# Shaping a Minibinder Against a Universal Stress Protein

Our target is a universal stress protein from Betaproteobacteria, or possibly one domain of it.

Target sequence: MYKHLLLPTDGSALAGKAIVKGLALAKAFNARVTLVSVVPEFRMVADESFAVPMSAQLKGRYEKEAIARAAGMLRKLQQKAAKSGVKADIVAVTGDLPYRQIIATARSRKCDLVVMASHGRRGLTGLLLGSETVKVLTHSKTPVLVVR

Our 68-residue binder starts as: MTELIRRPGYIAFRLPDGDLLANPVGSPDERTVAAMRRLAAEIERALAQVSPEELDEAIEELQRFASR

This is the structural model for those sequences.
Amino acid sequence: MYKHLLLPTDGSALAGKAIVKGLALAKAFNARVTLVSVVPEFRMVADESFAVPMSAQLKGRYEKEAIARAAGMLRKLQQKAAKSGVKADIVAVTGDLPYRQIIATARSRKCDLVVMASHGRRGLTGLLLGSETVKVLTHSKTPVLVVR
Amino acid sequence: MTELIRRPGYIAFRLPDGDLLANPVGSPDERTVAAMRRLAAEIERALAQVSPEELDEAIEELQRFASR
């Protein structure tokens, strides 16, 4: 019997579909939920040296604001879960490798099923699964339901 | 209806609506496959309780939150 579902989201439409299905499953299983969002680390695209010298204070402010926005989104999802009788916790963290944070959260929260989208915000033409989803599938210690 | 799919690093069951139930495995045994098949059936039953129209409406509502 599955008791704790992990529902990652990047705010995309497909992630929303995965959240809706995940909440329906949590209700049917009488399980609780952890909602997790991984915020990319701040960096300048073209130059690692520029990112380092400019980034100390600016990176901190950017990441704090981005985490706050992610947490706000997750709190809205938590409210929707509560209206359906589903108890949800929220986790907003930074990371350049989202799959690592997803797997770490599943482990630390003792989740026994991950429900996630087949791809993220970057949409993939003709591909079955996004690269982050494949990384979760191959590194997870729990089953993963991939919503398409 | 579920079909076992083998890929490098994981196995998966394809669910009727196209979703995949996957598990990372190096060398799956019969117990692991049987447990996954049971989980796939439980997921199908749970989601069958929700009409396609209700799912579409909930997705649209959630997408409005996400786009804000």

The site combines a strand, target V144 to V147, with a neighboring helical face. The binder's third strand pairs with that strand, and its two helices lie against the face. Every structure and outcome here is computed, and none is confirmed by experiment. We compare each mutant with the baseline, the best design so far.

## 1. L39→W/Q63→L

Carrying L39→W/Q63→L, the binder is predicted to bind worse than the baseline. In our first helix, L39 touches target Y2 and P143; tryptophan keeps only Y2, perhaps fitting this corner poorly. Position 63 meets target A13 either way.

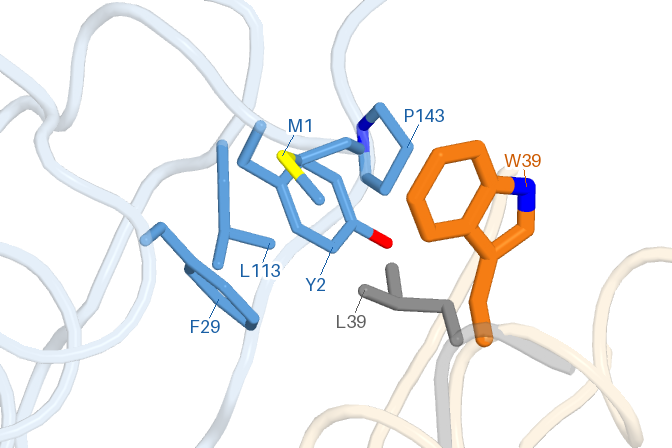
L39→W beside target Y2, F29 and P143, with the old side chain gray, the new one orange and target residues blue. Dashes in these pictures mark polar contacts in a single prediction; the description keeps to bonds found in a majority of the models.

## 2. P8→S/A46→V

For P8→S/A46→V, the affinity forecast is about flat. Loop position 8 only grazes target T138, before and after. Valine in the first helix settles against target L25 and A28, but our L39 loses target P143, possibly offsetting that gain.

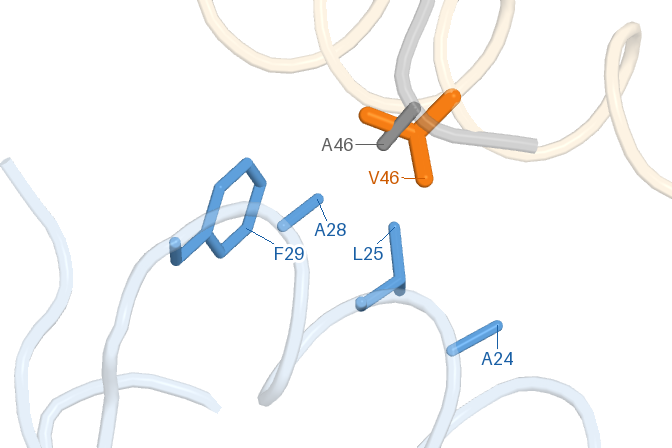
A46→V with target L25, A28 and F29.

## 3. I43→L/L62→R

Under I43→L/L62→R, predicted affinity drops sharply, and no reliable placement emerges. Baseline I43 rests on target L25 and L145, while L62, in our second helix, nestles among target G16, I19, V20, L77 and K80. Arginine's charge plausibly clashes with that largely nonpolar patch, though either swap could be responsible.

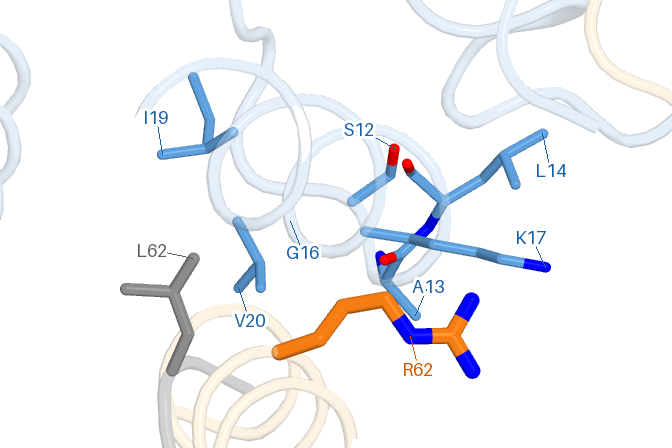
L62→R laid onto the earlier pose, near target G16, I19 and V20.

## 4. D19→I/L20→E/I43→V

With D19→I/L20→E/I43→V, the binder is expected to bind far worse. On our pairing strand, isoleucine forfeits D19's salt bridge to target K21 and hydrogen bond to the R148 backbone. Glutamate trades packing on target L129 for a salt bridge to R148. V43 keeps isoleucine's partners, and we cannot single out a cause.

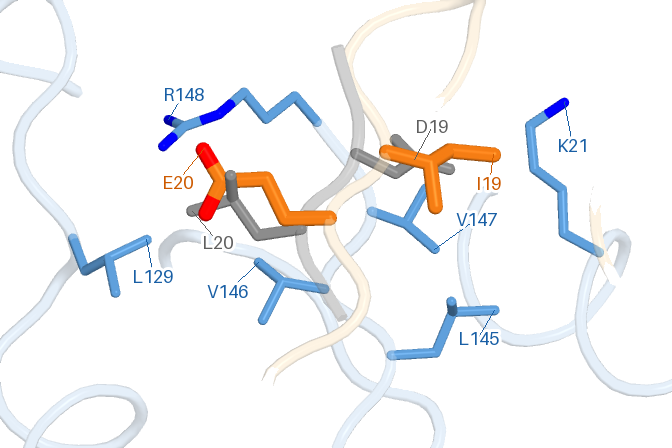
D19→I/L20→E with target K21, L129, V146 and R148.

## 5. E42→I/Q63→W

The prediction for E42→I/Q63→W points to weaker binding. Both helical positions keep their partners, target F29 and A13 respectively, so the more hydrophobic side chains find nothing new. Our I43 loses target L145, which may contribute.

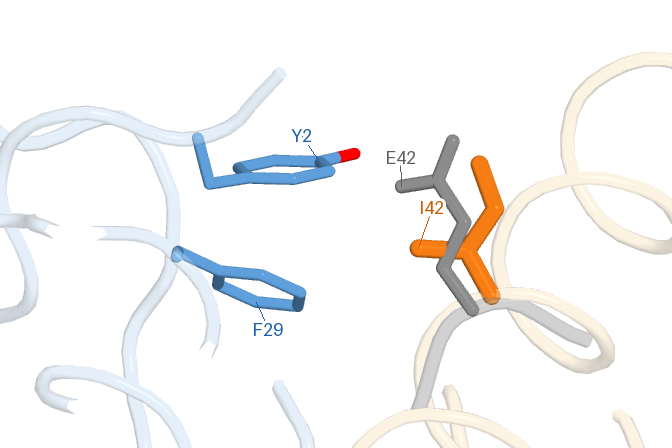
E42→I beside target Y2 and F29.

## 6. P24→G/A41→E

Under P24→G/A41→E, predicted affinity goes up, and both swaps enter the baseline. Glycine gives up proline's packing on target T138 and S140, while position 41 has no lasting target contact. Yet our Y10 gains target L129, and our M36 gains target P143. Perhaps a more flexible strand lets its neighbors settle.

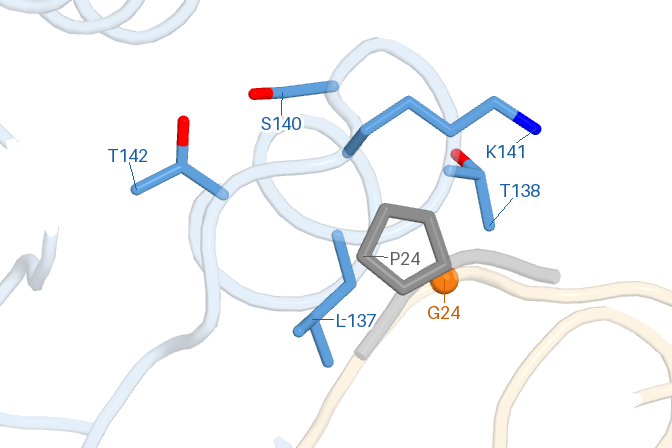
P24→G near target L137, T138 and S140.

## 7. D19→I/I43→V

Carrying D19→I/I43→V, the binder is predicted to bind far worse. V43 retains target L25, F29 and L145, but the pose moves. I19 loses aspartate's salt bridge, touches target L127 and takes over our L20's backbone bond to target V146. That suggests the strand has slipped out of register.

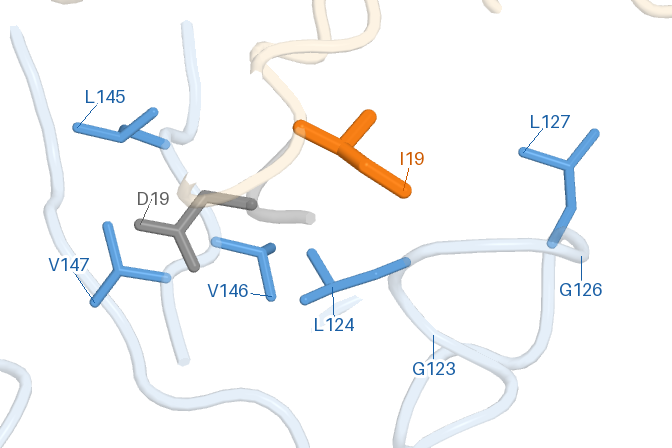
D19→I with target L127, L145 and V146.

## 8. R14→H/L15→M/L39→I

For R14→H/L15→M/L39→I, computed affinity is down. On our second strand, histidine removes a like-charge encounter with target R148 but also a hydrogen bond to the T125 backbone. Position 15 still just brushes target L145. I39, like tryptophan earlier, loses target P143, hinting that leucine's shape matters.

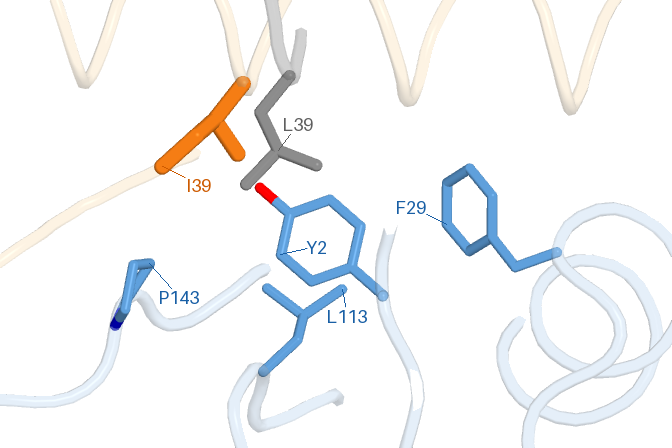
L39→I beside target Y2, F29 and P143.

## 9. L21→E/A58→P

Under L21→E/A58→P, predicted affinity falls steeply, leaving no dependable pose. Baseline L21 covers target L145, and A58 touches target V20. Burying a charge against leucine is costly, and proline disrupts helices, so either swap could explain this.

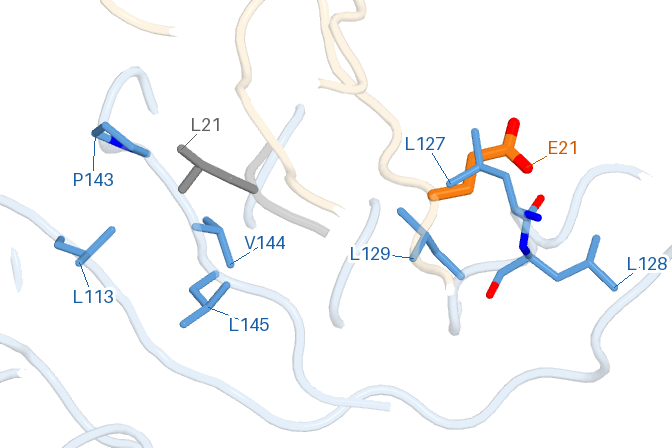
L21→E laid onto the earlier pose, near target L113, L129 and L145.

## 10. N23→R/I59→A/F65→E

With N23→R/I59→A/F65→E, the binder is expected to bind better, so we carry all three forward. Where asparagine hardly reached the target, our strand's R23 lies along target K141 and hydrogen-bonds to its backbone. In the second helix, A59 keeps target K17 but releases V20. E65 exchanges phenylalanine's packing on target K76 and K80 for a salt bridge to K80. The new polar contacts may share the credit.

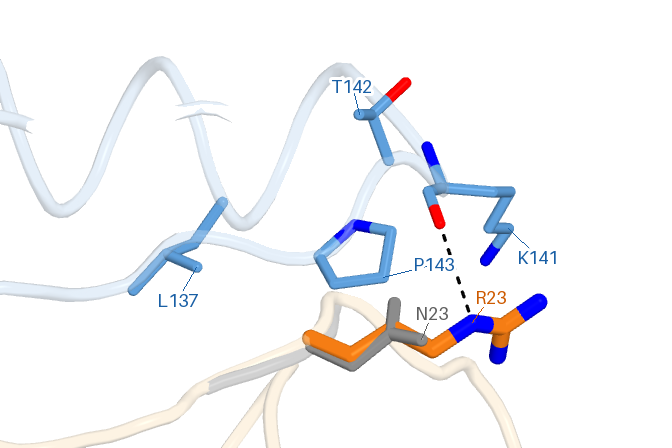
N23→R with target K141, T142 and P143.

## 11. S27→D/A46→V/L55→F

The forecast for S27→D/A46→V/L55→F shows essentially unchanged affinity. Loop position 27 stays clear of the target. V46 trades target F29 for L25 and A28, and F55 adds target K21 to V20. Our L62 loses target V20, so gains and losses may cancel.

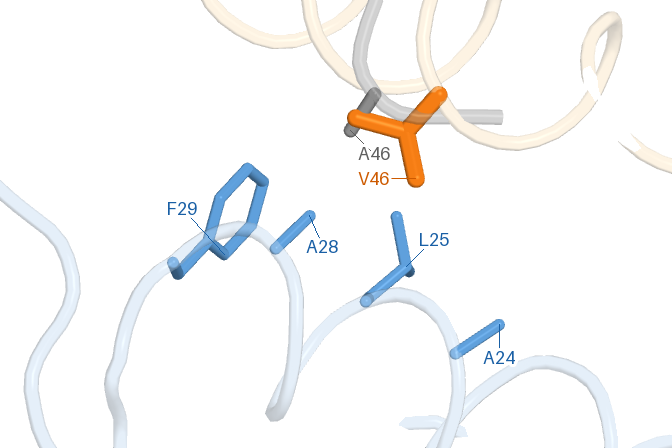
A46→V near target A24, L25, A28 and F29.

## 12. D19→I/S67→N

Under D19→I/S67→N, predicted affinity holds steady. Position 67 makes no persistent contact. I19 replaces aspartate's polar bonds with packing on target K21 and L145, so this baseline can spare the salt bridge. Both earlier I19 mutants also carried I43→V, which casts suspicion on that swap, although their baselines differed from this one.

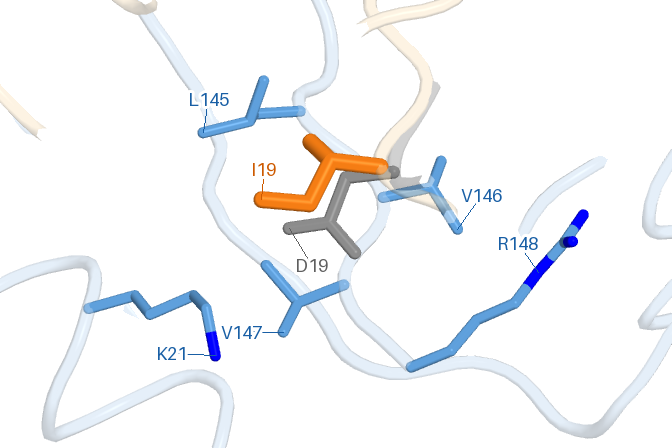
D19→I with target K21, L145 and R148.

## 13. E42→A/A46→V

Carrying E42→A/A46→V, the binder is predicted to bind much like the baseline. A42 still touches target F29, so glutamate seems dispensable. V46 again reaches target L25 and A28 without evident benefit.

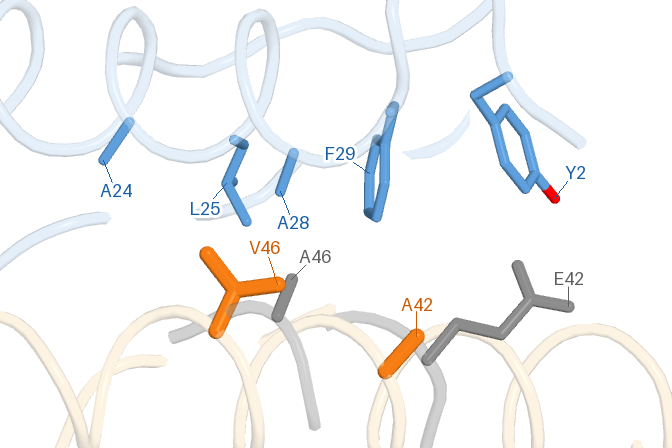
E42→A/A46→V beside target L25, A28 and F29.

## 14. L20→E/S67→N

For L20→E/S67→N, computed affinity stays about level. N67 remains out of contact. E20 loses packing on target L129 but preserves the backbone bond to V146, suggesting that strand pairing matters more here than a hydrophobic side chain.

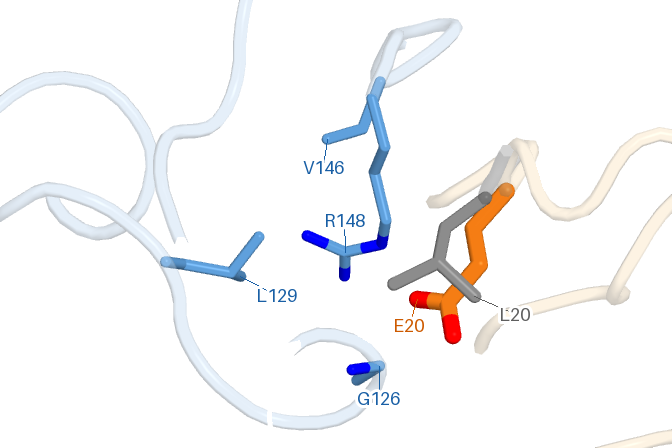
L20→E with target L129, V146 and R148.

## 15. D19→V/G24→H

Under D19→V/G24→H, predicted affinity goes down. H24 finds no stable partner where glycine skimmed the target. V19 loses aspartate's salt bridge and takes our L20's backbone bond to target V146, while our L21 moves from target L145 to L129. Again, the strand appears to slip.

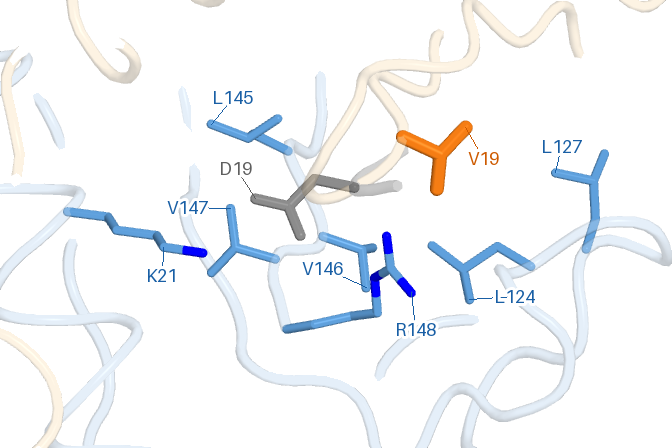
D19→V with target K21, L127 and V146.

## 16. L55→F/E61→Y

With L55→F/E61→Y, the binder is expected to bind better, and this becomes our baseline. F55 leaves leucine's partner, target V20, for L23, A24, K27, S84 and V86. Where glutamate only grazed target K80, Y61 lies against M73, K76 and K80. Aromatic rings suit such nonpolar side chains and lysine stems. Since F55 brought no gain in mutant 11, tyrosine or the pairing may be what reseats our second helix.

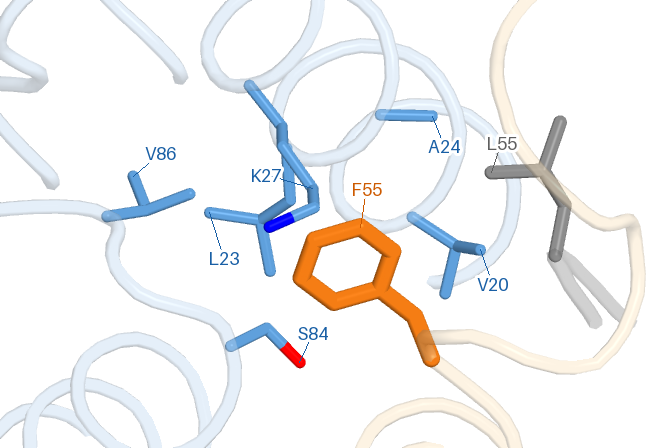
L55→F, with the old binder laid onto the new pose, among target V20, L23, A24, K27, S84 and V86.

## 17. L20→F/A66→T

The prediction for L20→F/A66→T is weaker binding. F20 keeps leucine's contacts with target L127, V146 and R148. T66 shifts from target S12 and A13 to G11 and S12, while our E54 loses its backbone hydrogen bond to target S84. Threonine may unsettle the helix, but the contacts are inconclusive.

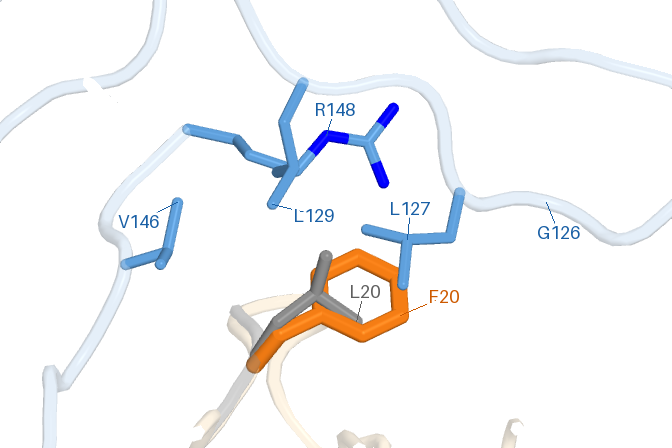
L20→F with target L127, V146 and R148.

## What the target asks for

Mutant 16 is the overall best, predicted to bind far better than the start. It carries N23→R/P24→G/A41→E/L55→F/I59→A/E61→Y/F65→E.

Final sequence: MTELIRRPGYIAFRLPDGDLLARGVGSPDERTVAAMRRLAEEIERALAQVSPEEFDEAAEYLQREASR

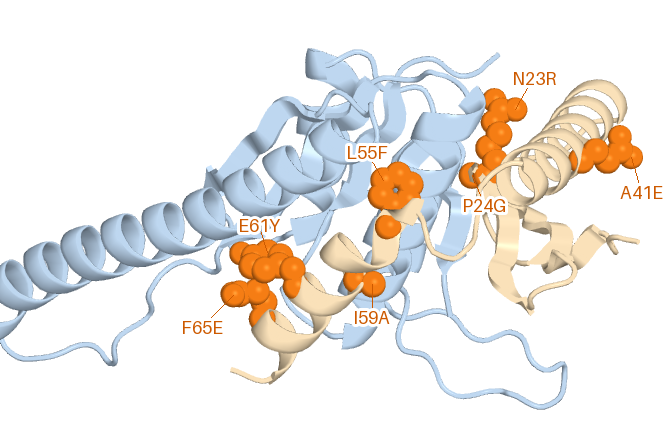
The final complex, target pale blue and binder pale orange, with side chains changed from the start as orange spheres.

The predictions favor a strand held in register, with binder positions 20 and 22 backbone-bonded to target V146 and V144. Along it, they favor hydrophobic L21 over target L145, long R23 reaching the target K141 backbone, and glycine at 24. Our D19 complements target K21, though isoleucine can be tolerated.

On the helices, they favor aliphatic L39 against target Y2 and P143, I43 against target L25 and F29, and L62 against target I19 and L77. Aromatics at binder positions 55 and 61 together extend the packing toward target V86 and M73.

Since swaps come in groups, the warnings are tentative: avoid charges at binder positions 21 and 62, proline at 58, reshaping 39 or 43, and anything that slides the strand. Extra hydrophobic bulk at binder positions 46 or 63 shows no predicted benefit.